# Mutations in a minibinder against a Halobacteriovorax LysM domain-containing protein

Target, a LysM domain-containing protein from Halobacteriovorax: MRNRQESTKLNILKLLIVICITLPSFGDEIKSFLDVAKKHVGEYEVIKSNSRFCDSGTLAFLNSSKPKDGLRIGQTIFFGPFSKEKQIEKTSDGCKSTSRYKFENNKVTQFSEIIECPKKFKKLEAKSTQVLSFSDEQVSYHSVESKIKCIFKRKKGGN

Starting binder: MSEILKKAKKAAEEAESIKEILKLIKQLSSNEEFQEFISYLEKYYQKIDSEALKMHIQHLISKADLEFGQ

Structure prediction before any mutation:
């Protein structure tokens, strides 16, 4: 965990910290979030839940070589693909899917919408806002419109 | 299988509104039928290719479970 950089090169580290702090301020929040998410990859158990979507399981990237492709926890909760800009795509149902992300160091919020559906599928139009938050050994999930709340705790090693 | 359960499954497959599907499942006669409906929806969700329909079915499962899952 600790290395010689933290203990013996304090002056160089102080200079690098100032540079790094200013660089993230220019909006590389996806990388900052992904760095936190990487540390939380692992196995989790649900410790608080109001929904069957809150299943114990793995927090993992959908594609470990392309972290921006997204994250999952368990089999039912998915985020991504990640982007700084609002994305609008046609759906196979003839609707439009919009998605937008807000990134913080330890939290991502997804705002998504299905809109402009053909009359046959007009009833599919919906909004979804979901939040994934990291803490030391826990992951919190919240889906606003569905009112789903999950708290996951990291499993201890293999016992 | 009851007629209400059959209608609810069909309504979900036909992309009926969540509100109307919730009205149907309110009429289910037992928790066992409700659990069968949710299990059906979970399996159906895994088969869906459409992004809009996946979101719709996910919201349906969540709202049904929150309202009737006791």
């Amino acid at each position: 965990m600790r290395n010689r950089q933290e203990s013996t090169k304090l002056n160089i580290l102080k200079l690098l910290i100032v540079i790094c702090i200013t660089l993230p301020s220019f909006g590389d929040e996806i990388k900052s979030f992904l760095d936190v998410a990487k540390k939380h990859v692992g196995e989790y158990e649900v410790i608080k839940s109001n929904s069957r979507f809150c299943d114990s399981g793995t927090l993992a990237f959908l594609n470990s070589s392309k972290p921006k492709d997204g994250l999952r926890i368990g089999q039912t909760i998915f985020f991504g693909p990640f982007s700084k800009e609002k994305q609008i795509e046609k759906t196979s149902d003839g609707c439009k899917s919009t998605s937008r992300y807000k990134f913080e160091n330890n939290k991502v919020t997804q705002f998504s919408e299905i809109i402009e559906c053909p009359k046959k599928f007009k009833k599919l139009e919906a909004k979804s806002t979901q939040v994934l938050s990291f803490s030391d050994e826990q992951v919190s999930y919240h889906s606003v419109e569905s009112k789903i709340k999950c708290i996951f705790k990291r499993k201890k090693g293999g016992n | 299988m009851s007629e209400i359960l059959k209608k609810a499954k069909k309504a979900a497959e036909e992309a009926e509104s969540i509100k109307e599907i919730l009205k149907l499942i309110k009429q289910l006669s037992s928790n066992e039928e409700f659990q069968e409906f949710i299990s059906y929806l979970e399996k159906y969700y895994q088969k869906i290719d459409s992004e809009a329909l996946k979101m719709h079915i996910q919201h349906l499962i969540s709202k049904a479970d929150l309202e009737f899952g006791q």

Nothing was tested at the bench, and all structures and effects on binding were computed predictions.

Round 1. A15R, S17T and M55F in the binder weakened predicted binding to the target. Loop residues A15 and S17 had rested against target L124 and K123, respectively, and M55 in helix 4 against target I114, A126 and S128. The larger replacements may have crowded this patch, but the variant could not be placed reliably and no single mutation could be blamed. The starting binder remained the working design.

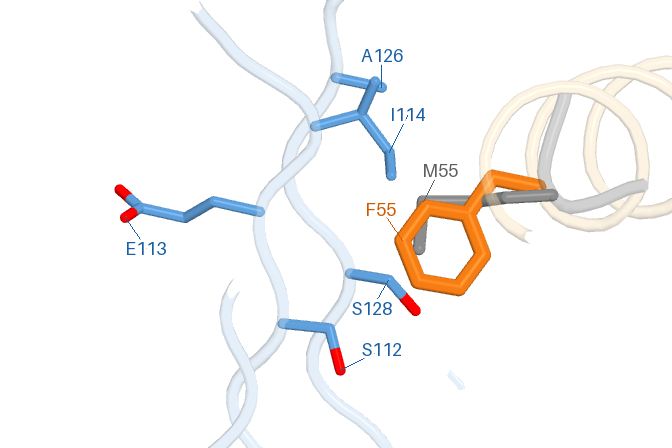
M55F near target I114, A126 and S128, with the old side chain gray, the new one orange and target residues blue. The close-ups each come from a single predicted structure, whose polar contacts are dashed; the text counts only contacts that most of the models share.

Round 2. E51P was a gain for predicted binding and was carried forward. At the start of helix 4, the glutamate had only grazed target T91 and S92, whereas proline packed against target T91 and D93. Proline often suits the first turn of a helix, and removing a negative charge near the target's aspartate may also have helped.

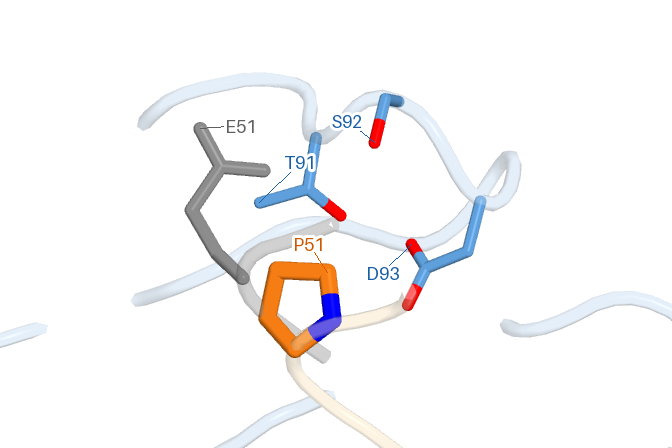
E51P beside target T91, S92 and D93.

Round 3. The E14D variant was expected to bind on par with the working design and was not kept. E14 in helix 1 had no lasting contact with the target, and aspartate only brushed target K120. Shortening a peripheral side chain while preserving its charge apparently mattered little.

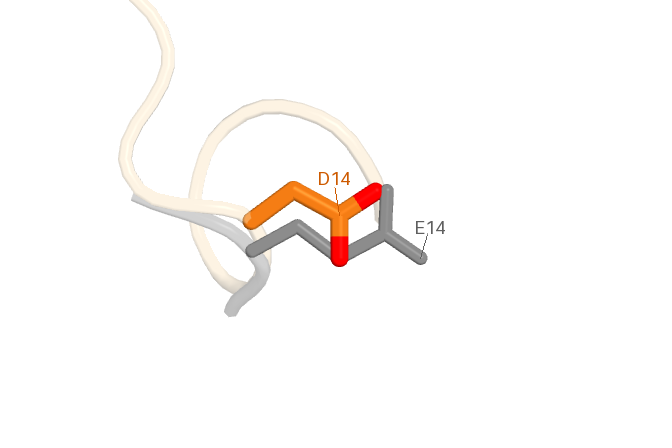
E14D, with no target residue close enough to be drawn.

Round 4. With the binder carrying Q35M, its computed affinity fell, and the mutation was dropped. Q35 in helix 3 had hydrogen-bonded to target R52, which methionine scarcely reached. Losing a polar partner for the arginine's guanidinium group was the likely cost.

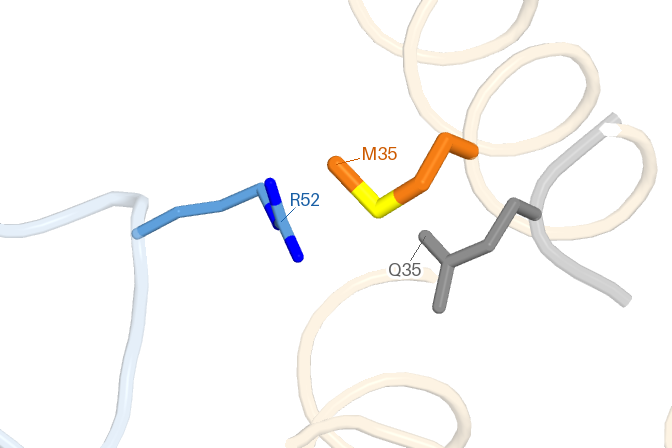
Q35M beside target R52.

Round 5. K63L and D65E, both in helix 4, strengthened predicted binding and entered the working design. K63 had formed a salt bridge with target E125, while leucine instead lay against target S146 and K147. Position 65 stopped packing against target R52 but kept its salt bridge to it. Elsewhere, binder S62 gained a hydrogen bond to the backbone of target S146, and binder A52 exchanged target I114 for C95. The helix may have settled more favorably, though the mutations' contributions could not be separated.

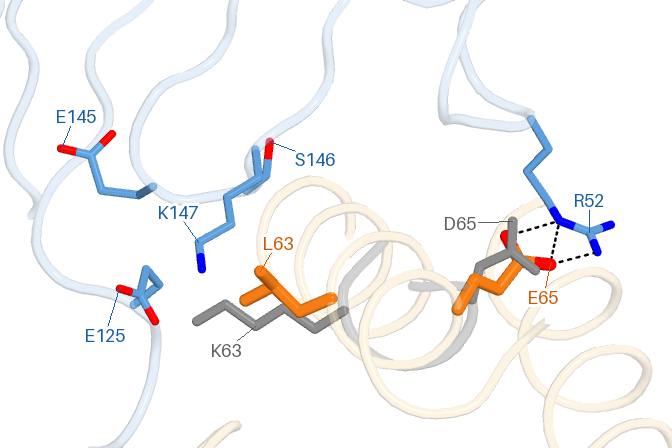
K63L and D65E with target R52, E125, S146 and K147.

Round 6. L53F was a loss for modelled binding, so leucine stayed. In helix 4, L53 had packed against target F121, whereas phenylalanine met target L124. Binder H56 lost its hydrogen bond to the backbone of target E125, and binder M55 left target S128. In this sequence background, the ring seemed to fit only at its neighbors' expense.

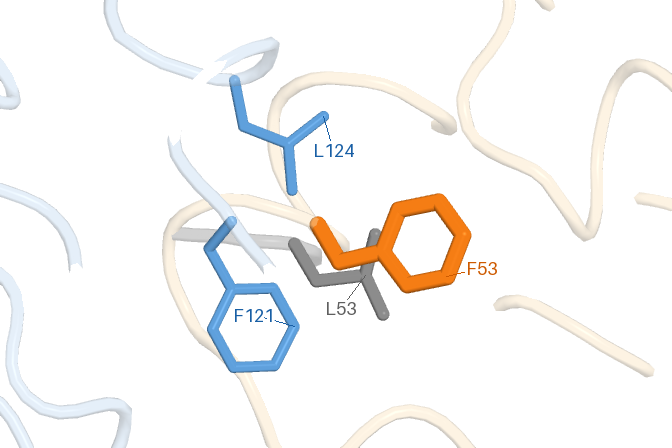
L53F with target F121 and L124.

Round 7. The variant with P51Q and H56Y was predicted to bind far more weakly than the working design and was discarded. In helix 4, glutamine gave up proline's packing against target T91 and D93 for glancing contact with target F78 and E89. Tyrosine still met target L124 but lacked histidine's hydrogen bond to the target E125 backbone. Either change could have unsettled the helix.

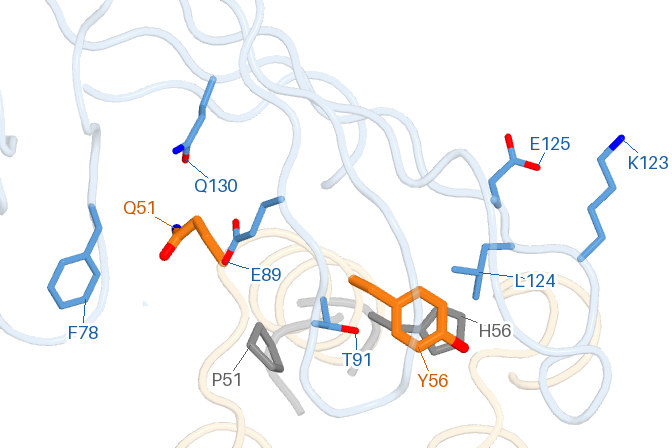
P51Q and H56Y with target F78, E89, T91, L124 and E125.

Round 8. When the binder carried E14L, S17N and P51A, its computed affinity fell sharply, and none was kept. Position 14 traded faint contact with target K120 for a backbone hydrogen bond to target K123, while position 17 lost its light touch on that residue. A51 still met target T91 and hydrogen-bonded through its backbone to target D93. These local changes did not explain so large a drop, although lost contacts from binder L53 to target F121 and binder H56 to target E125 may have contributed.

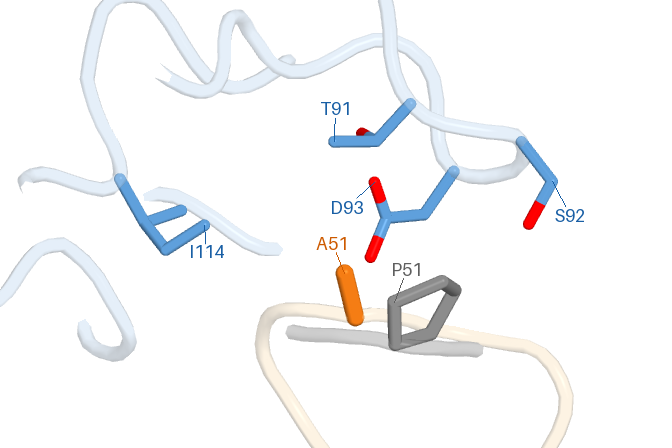
P51A with target T91, S92, D93 and I114.

Round 9. E16D and E65K in the binder greatly weakened predicted binding and were rejected. Loop residue E16 had only skimmed target K123, but E65 had formed a salt bridge with target R52. No dependable bound arrangement emerged for the variant. Repulsion between the new lysine and the arginine was a plausible cause, though E16D could not be excluded.

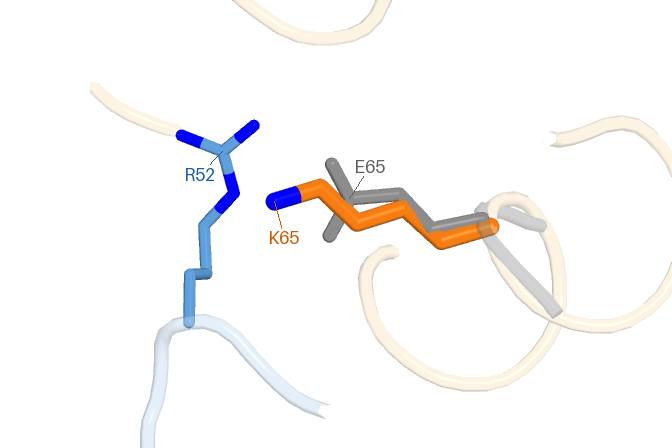
E65K near target R52, with the variant laid onto the earlier design's pose.

Round 10. E14L with D49N was a large loss for predicted binding, and both were set aside. Position 14 shifted its marginal contact from target K120 to K123, and loop position 49 grazed target S92 before and after. Binder L53 and H56 lost the same contacts as in round 8, but the mutated sites themselves offered no clear explanation.

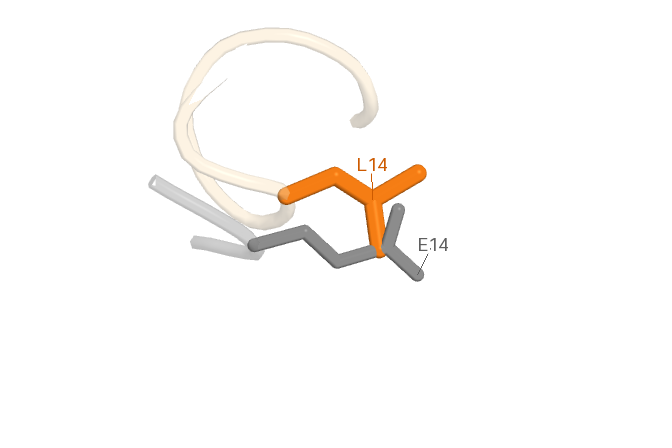
E14L, with no target residue near enough to be shown.

Round 11. The E42K variant was expected to show much weaker binding than the working design and was not adopted. E42 in helix 3 had made a salt bridge with target R52, which lysine hardly touched. Contacts from helix 4 to target C95, F121 and E125 also disappeared. As a lone mutation, this charge reversal gave the clearest evidence that the target's arginine favored an acidic partner.

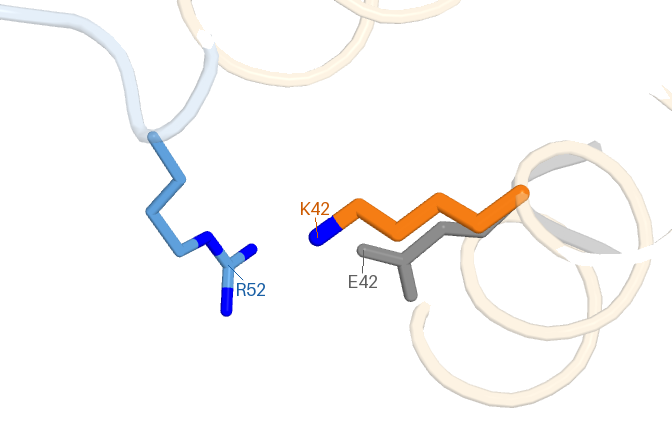
E42K beside target R52.

Round 12. With I61Y and S62W in helix 4, the binder's modelled affinity dropped steeply, and the pair was discarded. I61 had packed against target R52 and F53, while S62 had hydrogen-bonded to the target S146 backbone and touched target I148. The variant's position on the target was uncertain. Large aromatic groups probably overfilled one or both sites, and tryptophan also removed serine's hydroxyl.

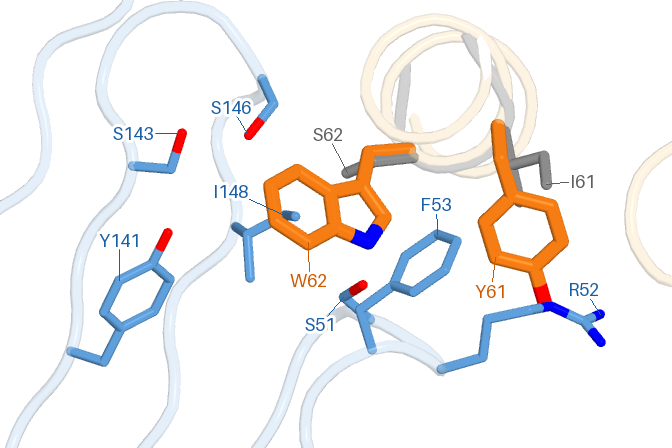
I61Y and S62W near target R52, F53, S146 and I148, overlaid on the earlier design's pose.

Round 13. S50G, in the binder loop before helix 4, strengthened predicted binding and joined the working design. Serine had packed against and hydrogen-bonded to target D93, whereas glycine only brushed target S92 and D93. Binder P51 also stopped packing against that aspartate, but the backbone of binder L53 gained a hydrogen bond to it, and binder H56 gained packing against target E125. Removing the side chain may have let the aspartate settle against the exposed backbone amides at the start of the helix.

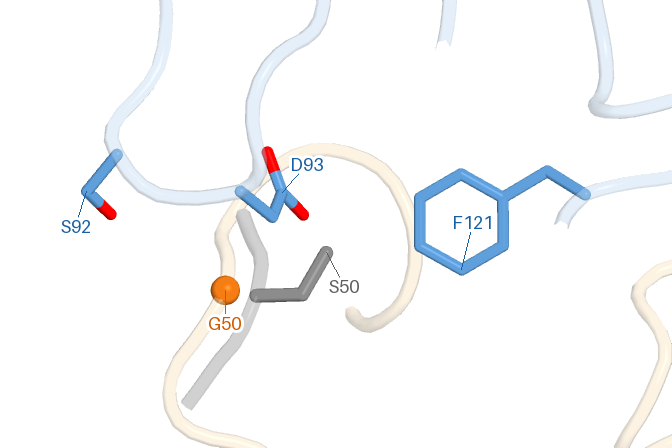
S50G with target S92, D93 and F121.

Round 14. L53A was a major loss for computed binding and was not retained. Alanine preserved the backbone hydrogen bond to target D93 but lost leucine's packing against target F121. Binder E16, I18 and M55 also lost contacts. A methyl group was apparently too small to cover this hydrophobic patch.

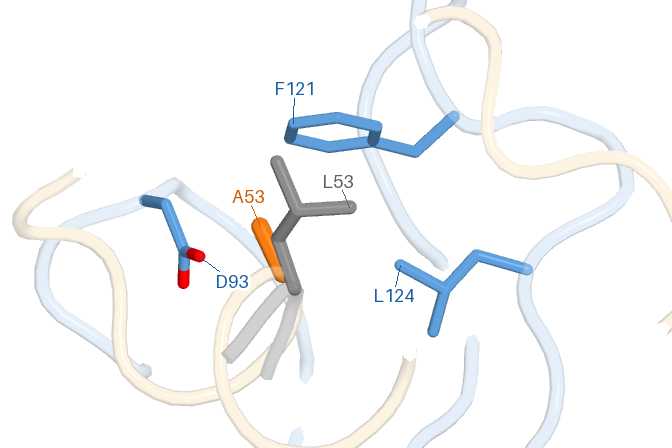
L53A with target D93, F121 and L124.

Round 15. The variant with D49K, P51E and L53F was predicted to bind about as well as the working design, which stayed unchanged. Position 49 still only grazed target S92. E51 kept the contact with target T91 and added hydrogen bonds to target S92 and D93, but brought its negative charge close to that aspartate. Binder F53 reached target L124 as well as F121. Charge repulsion may have offset the added contacts.

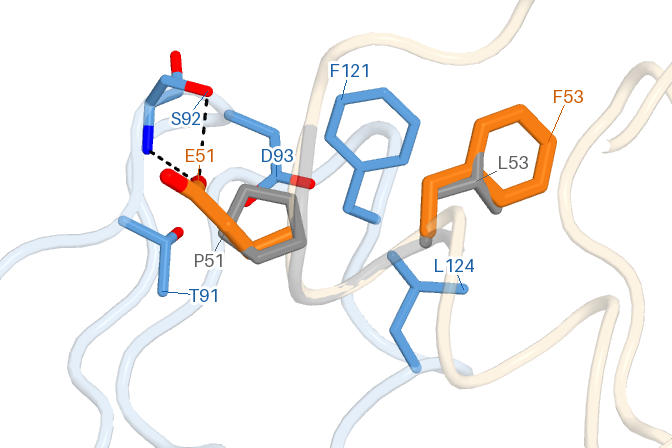
P51E and L53F with target T91, S92, D93, F121 and L124.

Round 16. When the binder carried E16D, P51F and E65D, its predicted affinity declined, and none was carried forward. D16 still lay against target K122 but lost glutamate's salt bridge to it. F51 met target T91 as proline had, and D65 preserved the salt bridge to target R52. Shorter reach at position 16 may have mattered, as might binder M55 leaving target S128, but no cause was isolated.

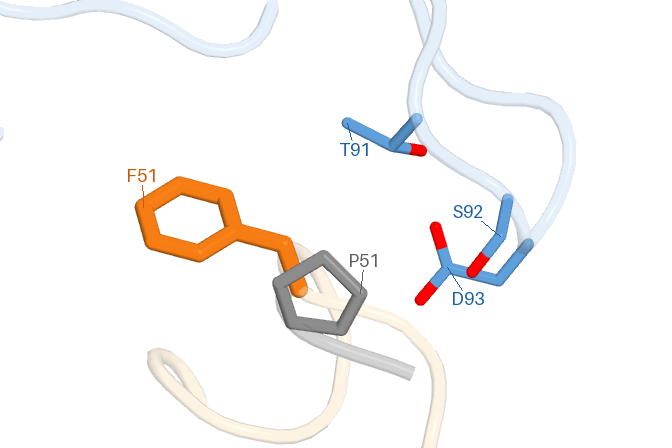
P51F beside target T91, S92 and D93.

Round 17. L66V in helix 4 greatly weakened modelled binding and was rejected. Leucine had spanned target N50 and K147, while valine reached only K147. Among other changes, binder Q58 parted from target I148, and binder S62 lost its hydrogen bond to target S146. Valine is shorter and less suited to helices, which probably loosened this end of the interface.

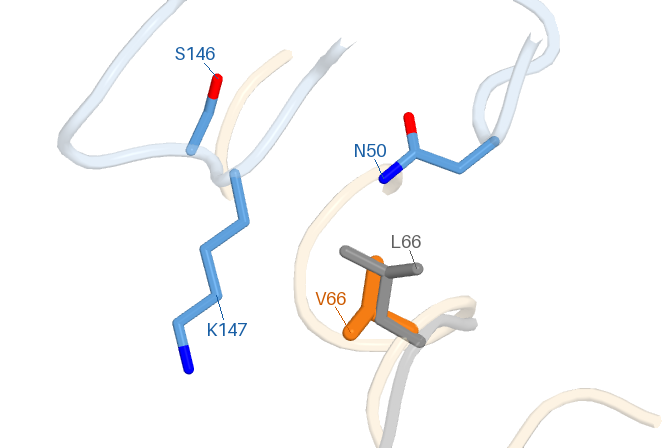
L66V with target N50, S146 and K147.

Round 18. L53F alone made no real difference to predicted binding and was not kept. Like leucine, phenylalanine packed against target F121 and made a backbone hydrogen bond to target D93. The same mutation had been unfavorable in round 6, and only S50G had been added since, suggesting that glycine helped the interface accommodate the ring.

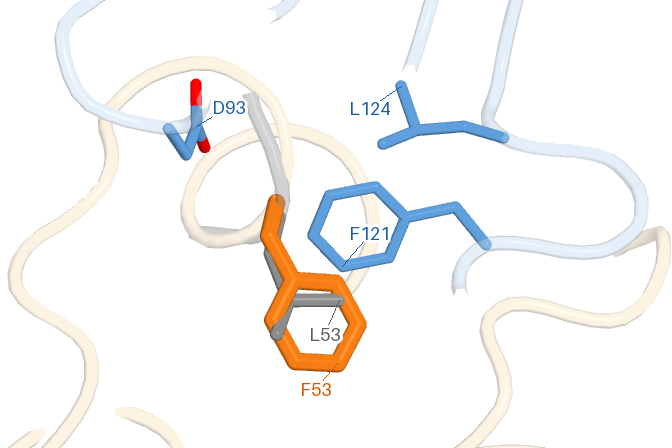
L53F with target D93, F121 and L124.

Round 19. The variant with D49K, L53F and H59K was expected to bind more strongly than the working design and replaced it. In helix 4, H59 had rested against target S146, and lysine extended that contact to target E145. Binder F53 added packing against target L124, while K49 remained marginal at target S92. Binder E16 gained a salt bridge to target K123 as binder E14 lost its own to target K122. A positive charge near target E145 may have helped, but H59K was never tried alone, and the similar round 15 variant also differed at position 51.

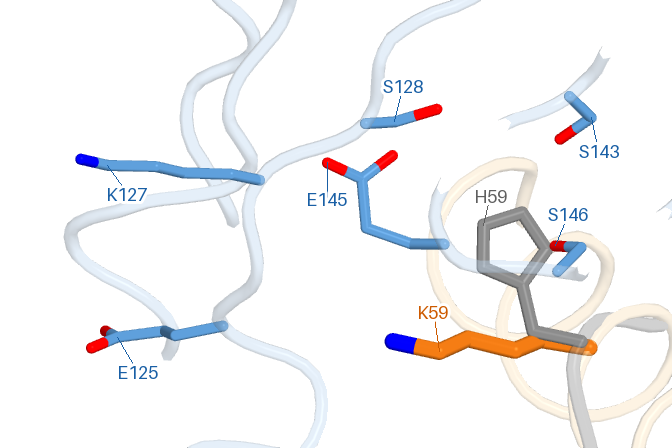
H59K with target E125, S128, E145 and S146.

The best design came from round 19 and carried D49K, S50G, E51P, L53F, H59K, K63L and D65E. It was predicted to bind far better than the starting binder, with a confidently modelled interface.

Final binder: MSEILKKAKKAAEEAESIKEILKLIKQLSSNEEFQEFISYLEKYYQKIKGPAFKMHIQKLISLAELEFGQ

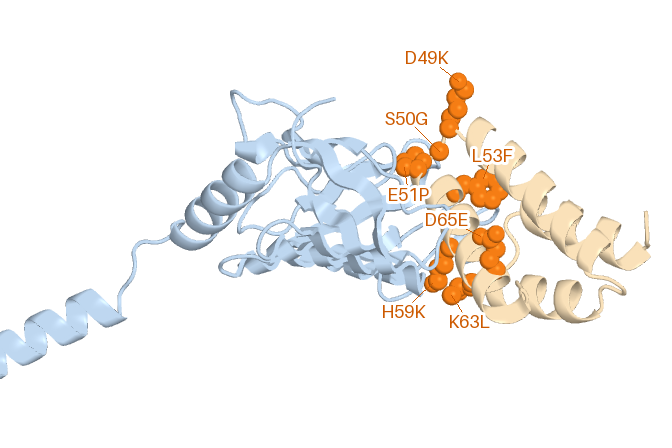
The final complex, with the target pale blue, the binder pale orange and side chains that differ from the start as orange spheres.

The predictions favored an interface carried mainly by binder helix 4, supported by helix 3 and the loop holding A15 and E16. Target R52 was best served by acidic side chains at binder positions 42 and 65, and position 35 did better with glutamine than methionine. Next to it, target F53 was covered by binder Y45, Q58 and I61.

Around target T91 and D93, the predictions favored glycine at binder position 50 and proline at 51, with the backbone of positions 52 and 53 hydrogen-bonding to the aspartate. Target F121 and L124 called for a large hydrophobic side chain at binder position 53, either leucine or, once G50 was present, phenylalanine, alongside binder A15 and H56. Along target E145 to I148, the preferred binder offered lysine at 59, a small hydrogen-bonding serine at 62, and leucines at 63 and 66.

The clearest things to avoid, each a large predicted loss on its own, were lysine at binder position 42 and smaller side chains at 53 or 66. Lysine at 65, aromatics at 61 and 62, tyrosine at 56 and leucine at 14 also looked unfavorable, although those were seen only in combination with other mutations.